# Fitting a nanobody to the CD8 alpha domain

How do you cover a protein surface that is oily and polar at once? On the Ig-like V-type domain of rat T-cell surface glycoprotein CD8 alpha chain, the site considered here mixes leucines and aromatic rings with amides, hydroxyls and charged groups, spread over strands and loops. A binder has to shield the greasy parts from water without leaving polar groups buried and unpaired.

The target sequence: QLQLSPKKVDAEIGQEVKLTCEVLRDTSQGCSWLFRNSSSELLQPTFIIYVSSSRSKLNDILDPNLFSARKENNKYILTLSKFSTKNQGYYFCSITSNSVMYFS

The starting binder, a 120-residue nanobody (VHH): QLQLQESGPGLVKPSETLSLTCTVSGGSISALFYAWGWIRQPPGKGLEWIGHIFDLGLPFYNPSLENRVTISVDTSKNQFSLKLSSVTAADTAVYYCARRDLLSNKYDHRGQGTLVTVSS

In silico complex, binder last:
């Protein structure tokens, strides 16, 4: 089972933001982080980064200084080093979950 | 070389369920860093995104269709499918299955399309 935290973030521009997906049992499976911009006319989510215990793979168009992820035991952590208005929207983590979160 | 092929009935009665299958050949539906989905083009209109399925189990749907749409995967047949319930004439369109490359955020392969007409 999967728990996403925090469920909502009110972030200031330039703030570091960390999002966590936690599985109840440790696993070797990876996690994909997805993003849907709340202000975009595009409805399709964007892949951010895949992370597992052995590897990570960032979307080619994203800046590795702004987006990173790591696995700590049963937690998959996405870090946005500097929040901007382009990051407003809904974030999803996927192993077996449809959990949803958004910034306002 | 990867190919996608739509199959299913071309005529559906109002209020029934539109059901289509996409068969993937020349590649695996289980390959990492791809999403598999459906788009459509109603007569005289532009392309409309229906939805994608990520990691073979995480669906995202167009909010305007969300209550009526299901996308499923059958890895044993290397196929994914679309079901759209409670159809009306507004659902008449050419339906395409497609692969989205998650690293470039672009559709890199699309089927030829199949016309589905909703008519009594």
């Amino acid at each position: 089972q999967l728990q996403l935290s925090p469920k909502k973030v009110d972030a200031e521009i330039g703030q570091e933001v960390k999002l966590t997906c936690e599985v109840l049992r440790d696993t070797s499976q990876g996690c994909s982080w997805l993003f849907r911009n709340s202000s975009s006319e595009l409805l399709q989510p964007t892949f951010i980064i895949y992370v597992s215990s052995s590897r990570s793979k960032l979307n080619d168009i994203l800046d590795p200084n702004l987006f990173s992820a790591r696995k700590e035991n049963n937690k998959y952590i996405l870090t946005l080093s500097k929040f901007s208005t382009k990051n407003q929207g809904y974030y999803f983590c996927s192993i077996t979950s449809n959990s949803v979160m958004y910034f306002s | 070389q990867l190919q996608l092929q739509e199959s299913g009935p071309g005529l559906v009665k109002p209020s029934e369920t539109l059901s289509l299958t996409c068969t993937v050949s020349g590649g695996s539906i289980s390959a990492l860093f791809y999403a598999w989905g459906w788009i459509r083009q109603p007569p005289g209109k532009g392309l409309e995104w229906i939805g994608h399925i990520f990691d073979l189990g995480l669906p995202f749907y167009n909010p305007s269709l969300e209550n009526r749409v299901t996308i499923s995967v059958d890895t044993s047949k290397n196929q994914f499918s679309l079901k759209l319930s409670s159809v009306t004439a507004a659902d008449t369109a050419v339906y395409y299955c497609a692969r989205r490359d998650l690293l470039s955020n672009k559709y890199d392969h699309r089927g030829q399309g199949t016309l589905v007409t909703v008519s009594s």

Every structure and outcome described here is computed, and none has been measured. Each mutant is built on the best design so far, called the reference, and compared with it. Substitutions are always in the binder, and residues are numbered sequentially along each chain, without an antibody numbering scheme.

## 1. F33->I

The CDR1 substitution F33->I is predicted to impair binding. In the starting design, the phenylalanine rests against target F47, Y50, R55 and K57. With isoleucine, the binder cannot be placed reliably, so there are no new contacts to inspect. A branched aliphatic chain may be a poor stand-in for a flat ring here.

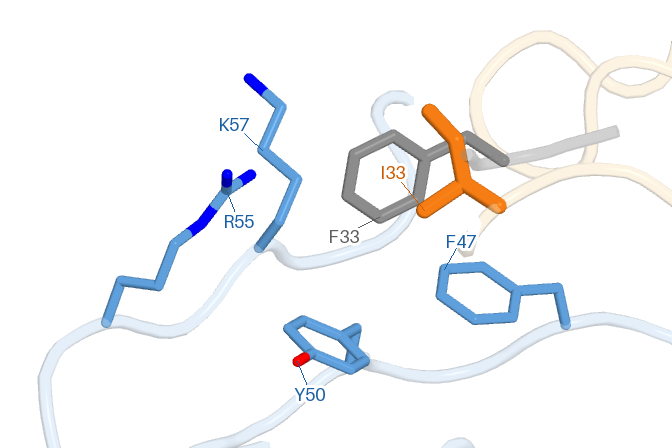
F33->I, with the old side chain in gray, the new one in orange, and target F47, Y50, R55 and K57 in blue. Dashes in these pictures mark polar contacts in a single prediction; the text counts only contacts that most of the models share.

## 2. D55->S + L103->N

With D55->S + L103->N, the modelled interaction gets weaker. In the reference, D55 in CDR2 hydrogen-bonds to target S32 and S94, while L103 in CDR3 touches target F47 and K57 and pairs its backbone with that of target D60. The mutant has no dependable binding geometry. Either the lost carboxylate or the more polar residue at 103 could be responsible.

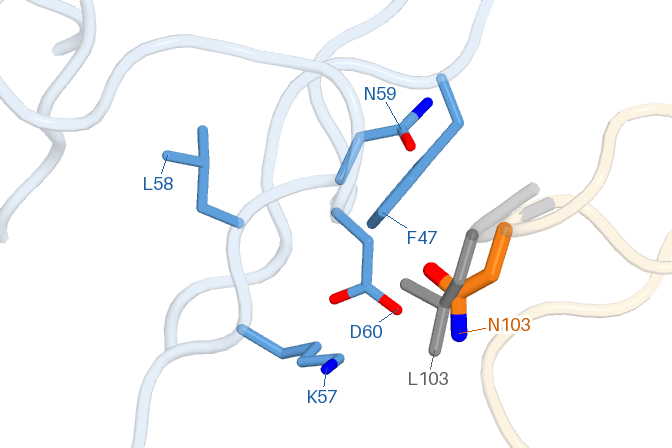
L103->N beside target F47, K57 and D60.

## 3. L58->H

L58->H, in the binder's CDR2, comes out behind in the prediction. The leucine lies against target S94, and the histidine version yields no trustworthy complex. A rigid, polar ring may fit this spot less well, though the contacts cannot confirm it.

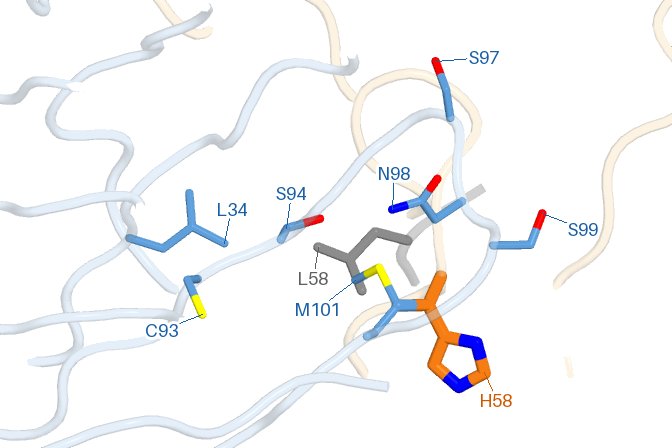
Binder L58->H near target L34, S94 and M101.

## 4. H52->T

H52->T in CDR2 is predicted to improve binding, and this mutant becomes the reference. Histidine simply leans on target Q44, whereas threonine forms a hydrogen bond with it. The smaller side chain seems to put its hydroxyl at a suitable distance from the glutamine. Over in CDR1, binder L32 also picks up a contact with target Y50.

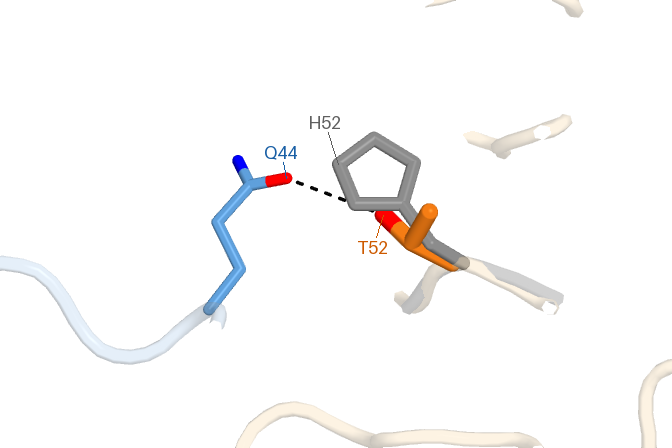
H52->T next to target Q44.

## 5. F60->Y

F60->Y makes the modelled interaction much weaker. This CDR2 phenylalanine covers a nonpolar patch formed by target L34, P45 and F92, and tyrosine loses the L34 contact. Elsewhere, binder N105 reaches target T46, and binder Y107 stops resting against target Q44. The added hydroxyl is probably costly to bury in such oily surroundings and may displace the ring.

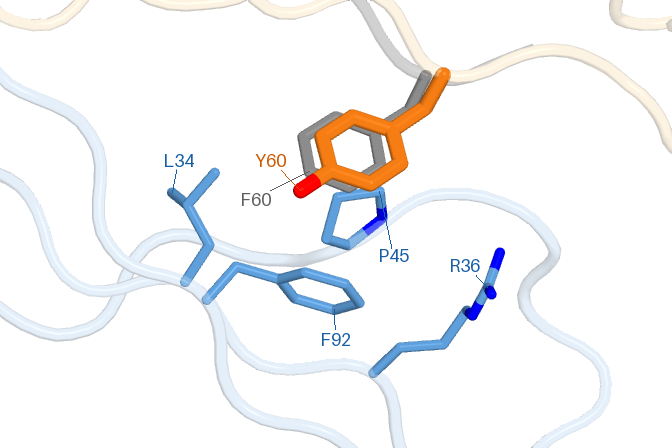
F60->Y among target L34, R36, P45 and F92.

## 6. F54->W

The F54->W mutant comes out behind in the prediction. Tryptophan keeps this CDR2 position's contacts with target L34 and P45 and extends to T46 and F47, but binder L32 loses touch with target Y50. Touching more of the target does not guarantee a better fit, and the larger ring may nudge the neighbouring loop out of place.

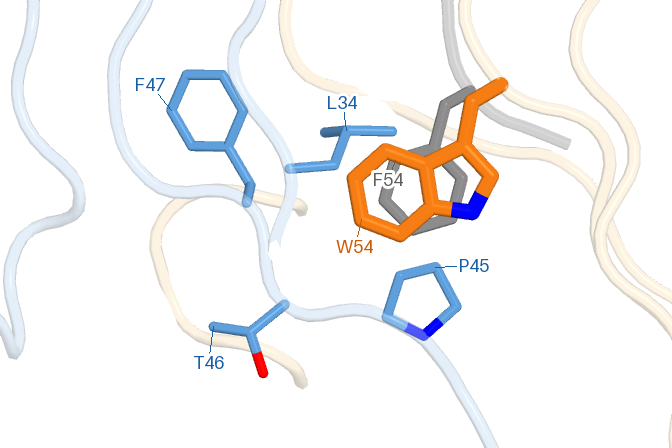
F54->W against target L34, P45, T46 and F47.

## 7. F60->E

F60->E is predicted to impair binding severely. The ring that covers target L34, P45 and F92 gives way to a carboxylate, and the complex has no well-defined arrangement. A likely reason is that glutamate would have to shed its water on a patch with nothing to balance its charge.

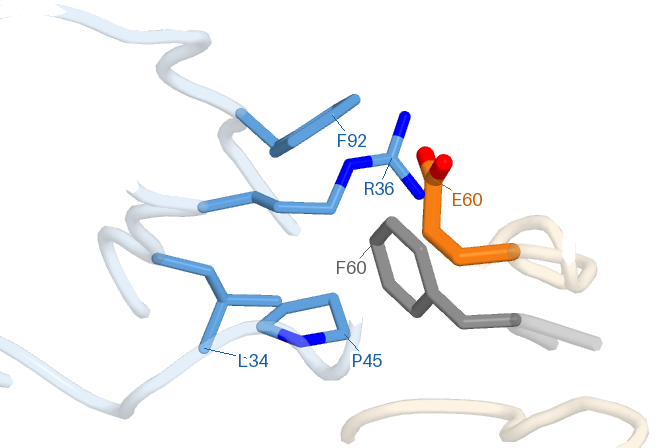
F60->E with target L34, R36, P45 and F92.

## 8. L32->Q

With L32->Q in CDR1, the modelled interaction gets stronger, and the substitution is carried forward alongside T52. Leucine's contact with target Y50 is exchanged for a hydrogen bond to target R55, whose guanidinium is a natural donor for an amide oxygen. That pairing appears to outweigh the packing lost between binder F33 and target R55, and between binder D55 and target S94. Binder N105 also gains contact with target T46.

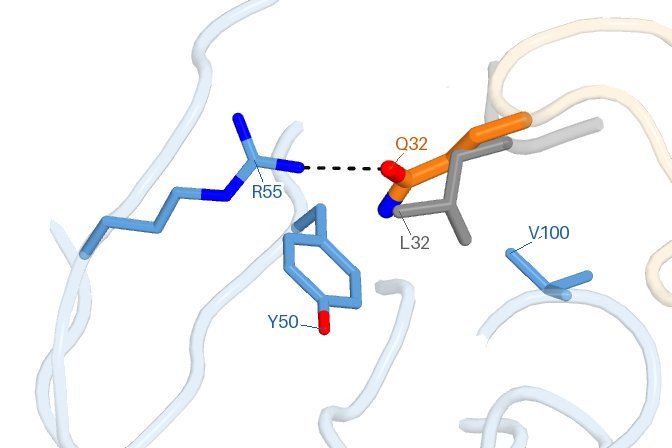
L32->Q near target Y50 and R55.

## 9. F33->H

F33->H falls far behind in the prediction. Histidine still meets target Y50 and K57 but no longer reaches target F47, while binder D55 settles back against target S94. The smaller, more polar ring probably covers the target's aromatic pair poorly, which suggests that flatness alone is insufficient.

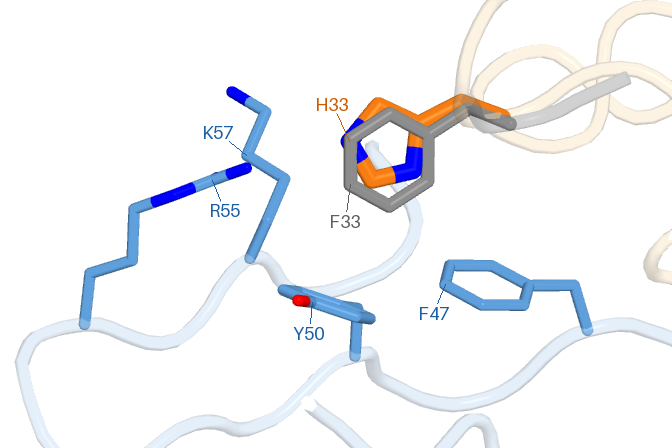
F33->H facing target F47, Y50, R55 and K57.

## 10. F54->D

F54->D is predicted to impair binding. The nanobody adopts a different orientation, in which the aspartate touches target Q29 instead of L34 and P45. Placing a charge against those nonpolar residues plausibly makes the earlier arrangement unfavorable. Together with the tryptophan result, this points to a need for a hydrophobic group of about phenylalanine's size.

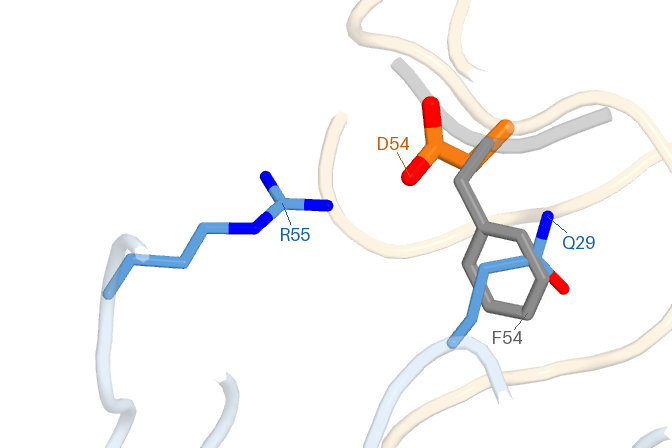
F54->D with target Q29 and R55, the old binder laid onto the new pose.

## 11. R100->G + L103->V

The CDR3 pair R100->G + L103->V leaves predicted binding about the same, so the reference stays. Glycine gives up arginine's hydrogen bonds to target Q44 and the backbone of target P45. Valine loses target F47 but keeps the contact with target K57 and the backbone bond to target D60.

Meanwhile, binder W49 gains a hydrogen bond to target Q44, binder F33 regains target R55, and binder N105 leaves target T46. Both substitutions may be harmless, or a gain from one may hide a loss from the other.

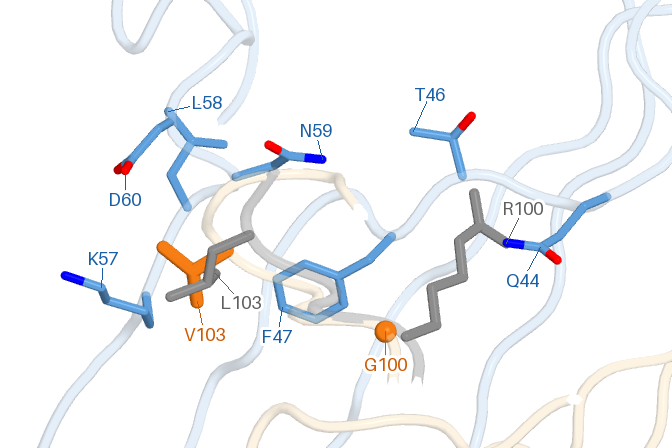
R100->G + L103->V with target Q44, T46, F47, K57 and D60.

## 12. F60->M + L103->Y

F60->M + L103->Y weakens the modelled interaction by a wide margin. Methionine retains target P45 and F92 but misses L34, just as tyrosine does at position 60. The new Y103 keeps leucine's contacts and adds target L58.

Although binder W49 gains target P45, binder F33 loses target F47 and K57, and binder T52 loses its hydrogen bond to target Q44. A poorer fit at 60 and crowding from 103 are both plausible, and this mutant cannot separate them.

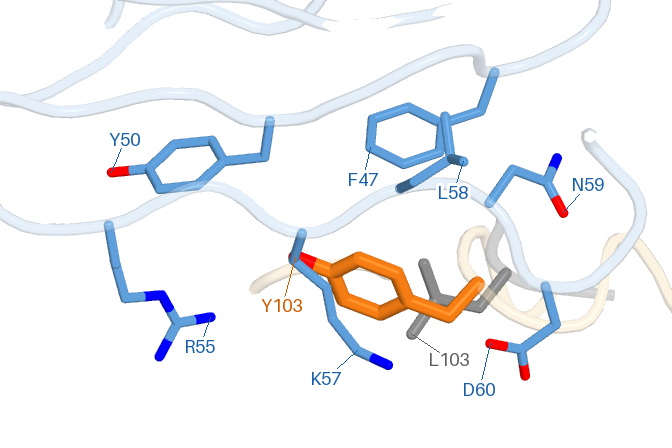
L103->Y beside target F47, K57, L58 and D60.

## 13. D55->G

D55->G comes out behind in the prediction. Aspartate hydrogen-bonds to target S94, while glycine only grazes target M101. Removing the serine's partner is the simplest explanation, and glycine may also loosen CDR2. The result is consistent with the earlier double mutant carrying serine here.

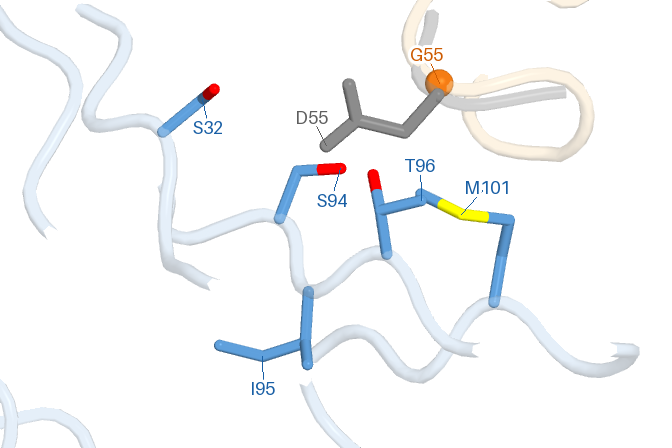
D55->G near target S32, S94 and M101.

## 14. R100->V

R100->V is predicted to improve binding and joins T52 and Q32 in the reference. Valine stays against target Q44 but gives up arginine's hydrogen bonds to that residue and to the backbone of target P45. Binder Y107 also loses its hydrogen bond to target Q44, while framework residue W49 gains contact with target P45.

Arginine's bonds may not repay the cost of confining a long, charged chain at the interface. That would also fit the tolerance of glycine here in mutant 11.

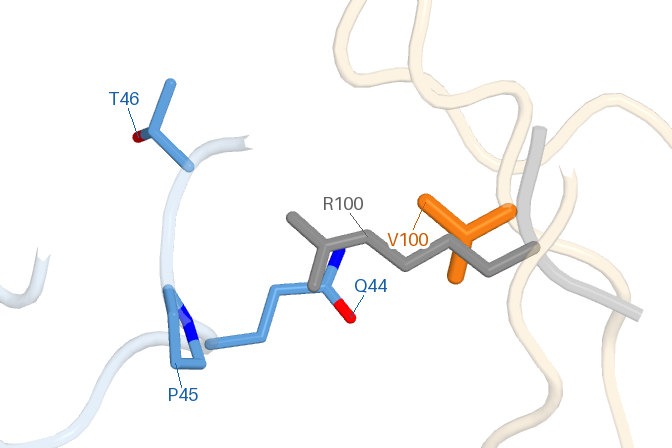
Binder R100->V beside target Q44, P45 and T46.

## 15. L103->G

With L103->G, the modelled interaction gets far weaker. The backbone bond to target D60 survives, but the side-chain contacts with target F47 and K57 vanish. Nearby, binder F33 loses target F47, binder L102 loses its backbone bond to target N59, and binder N105 leaves target I61.

New contacts, from binder F33 to target R55 and from binder N105 to the backbone of target F47, do not compensate. Leucine seems both to fill space and to hold its neighbours in position.

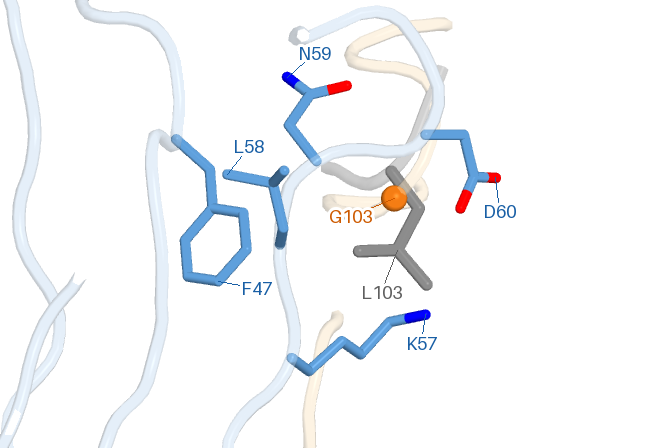
L103->G with target F47, K57, N59 and D60.

## 16. Y61->S + N105->S

Y61->S + N105->S comes out ahead in the prediction, and both serines enter the reference. Position 61 in CDR2 bonds to target R36 through its backbone, before and after the change. In CDR3, position 105 trades a contact with target I61 for a hydrogen bond to target N59. That bond is an appealing explanation, but neither substitution is tested alone, and removing the bulky tyrosine could also matter.

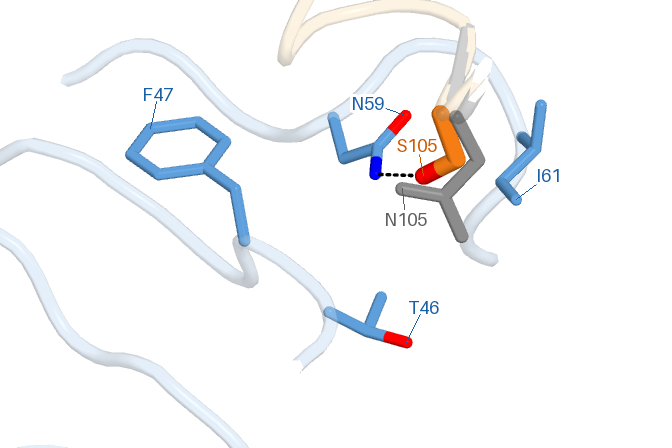
N105->S among target T46, F47, N59 and I61.

## 17. F33->Y

F33->Y comes out roughly level in the prediction, and the reference keeps phenylalanine. Both rings contact target F47, Y50 and K57. This position apparently has room for a hydroxyl, in contrast to binder position 60, where the same substitution carries a large predicted penalty.

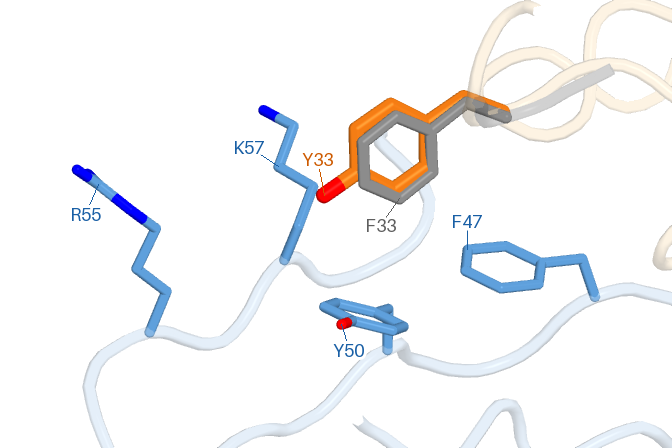
F33->Y against target F47, Y50, R55 and K57.

## 18. S105->R

S105->R is predicted to impair binding sharply. The hydrogen bond to target N59 disappears, and arginine lies along target T46 and I61, neither of which offers a countercharge. The lost bond, the extra bulk and a poorly solvated charge could all contribute.

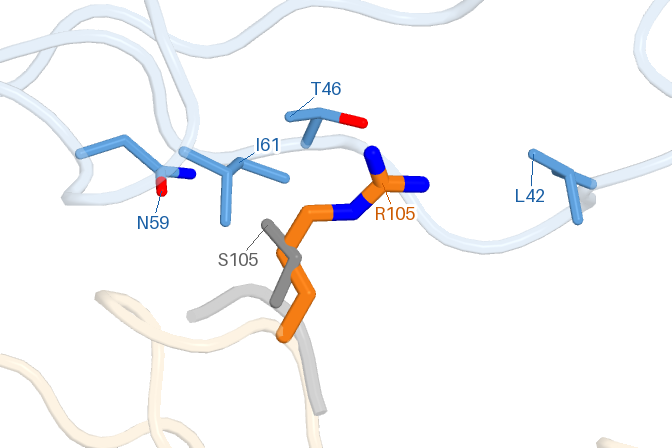
S105->R near target L42, T46, N59 and I61.

## 19. L103->E

L103->E makes the modelled interaction weaker and is not kept. Glutamate preserves the backbone bond to target D60 and stays against target K57, even forming a salt bridge with it, but loses target F47. Binder T52 also packs less closely with target Q44, while binder F33 gains target R55. The ion pair probably cannot repay both the dehydration of its charges and the lost nonpolar contact.

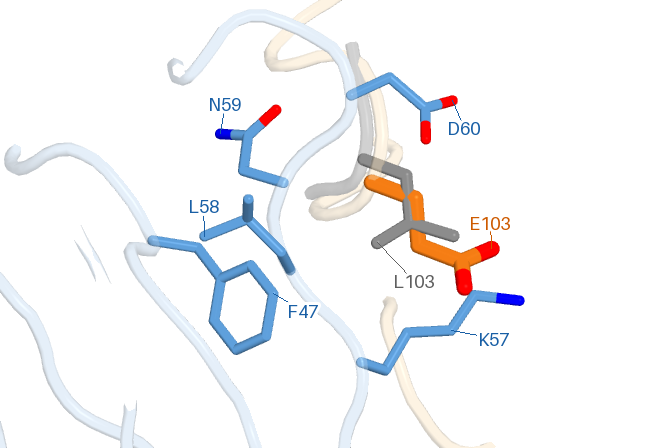
L103->E beside target F47, K57, N59 and D60.

## The resulting design

The best design in the series is mutant 16, which carries L32->Q + H52->T + Y61->S + R100->V + N105->S relative to the start. It comes out far ahead of the starting nanobody in the prediction, and its interface is modelled with confidence.

Its sequence: QLQLQESGPGLVKPSETLSLTCTVSGGSISAQFYAWGWIRQPPGKGLEWIGTIFDLGLPFSNPSLENRVTISVDTSKNQFSLKLSSVTAADTAVYYCARVDLLSSKYDHRGQGTLVTVSS

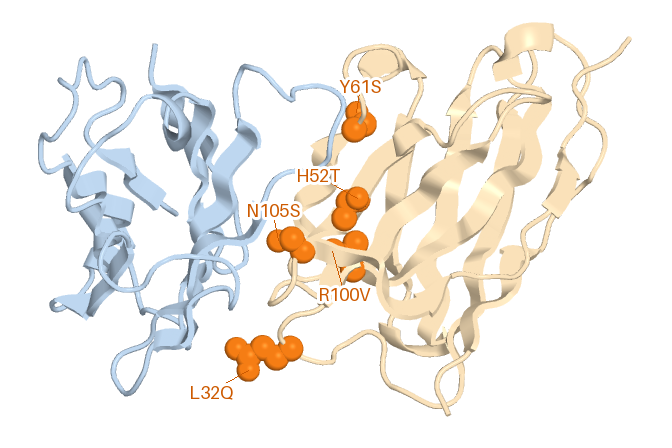
The whole final complex, with the target in pale blue, the binder in pale orange, and side chains that differ from the start as orange spheres.

## What this target wants from a binder

The predictions favor close-fitting hydrophobic cover on two patches. Target L34, P45 and F92 are served by binder F54 and F60, where phenylalanine leads every alternative tried. Target F47, Y50 and K57 call for a six-membered aromatic ring at binder position 33, either phenylalanine or tyrosine, supported by L102 and L103. Those leucines also use their backbones to bond with target N59 and D60. Valine may be acceptable at 103, though it appears only in a double mutant.

Around these patches, the predictions favor well-placed polar partners: binder Q32 for target R55, T52 for target Q44, D55 for target S94 and, less certainly, S105 for target N59. Beside target Q44, a compact valine at binder position 100 is preferred to arginine. Binder S61 reaches target R36 through its backbone, while framework residues W49 and P63, never varied here, cover the target loop from E41 to P45.

The changes to avoid, by these predictions, are a negative charge at binder position 54, 60 or 103, a hydroxyl on the ring at 60, isoleucine or histidine at 33, and histidine at 58. The same goes for oversized residues at 54 or 105 and for glycine at 55 or 103. A new hydrogen bond or salt bridge looks most useful when it leaves target L34 and F47 well covered.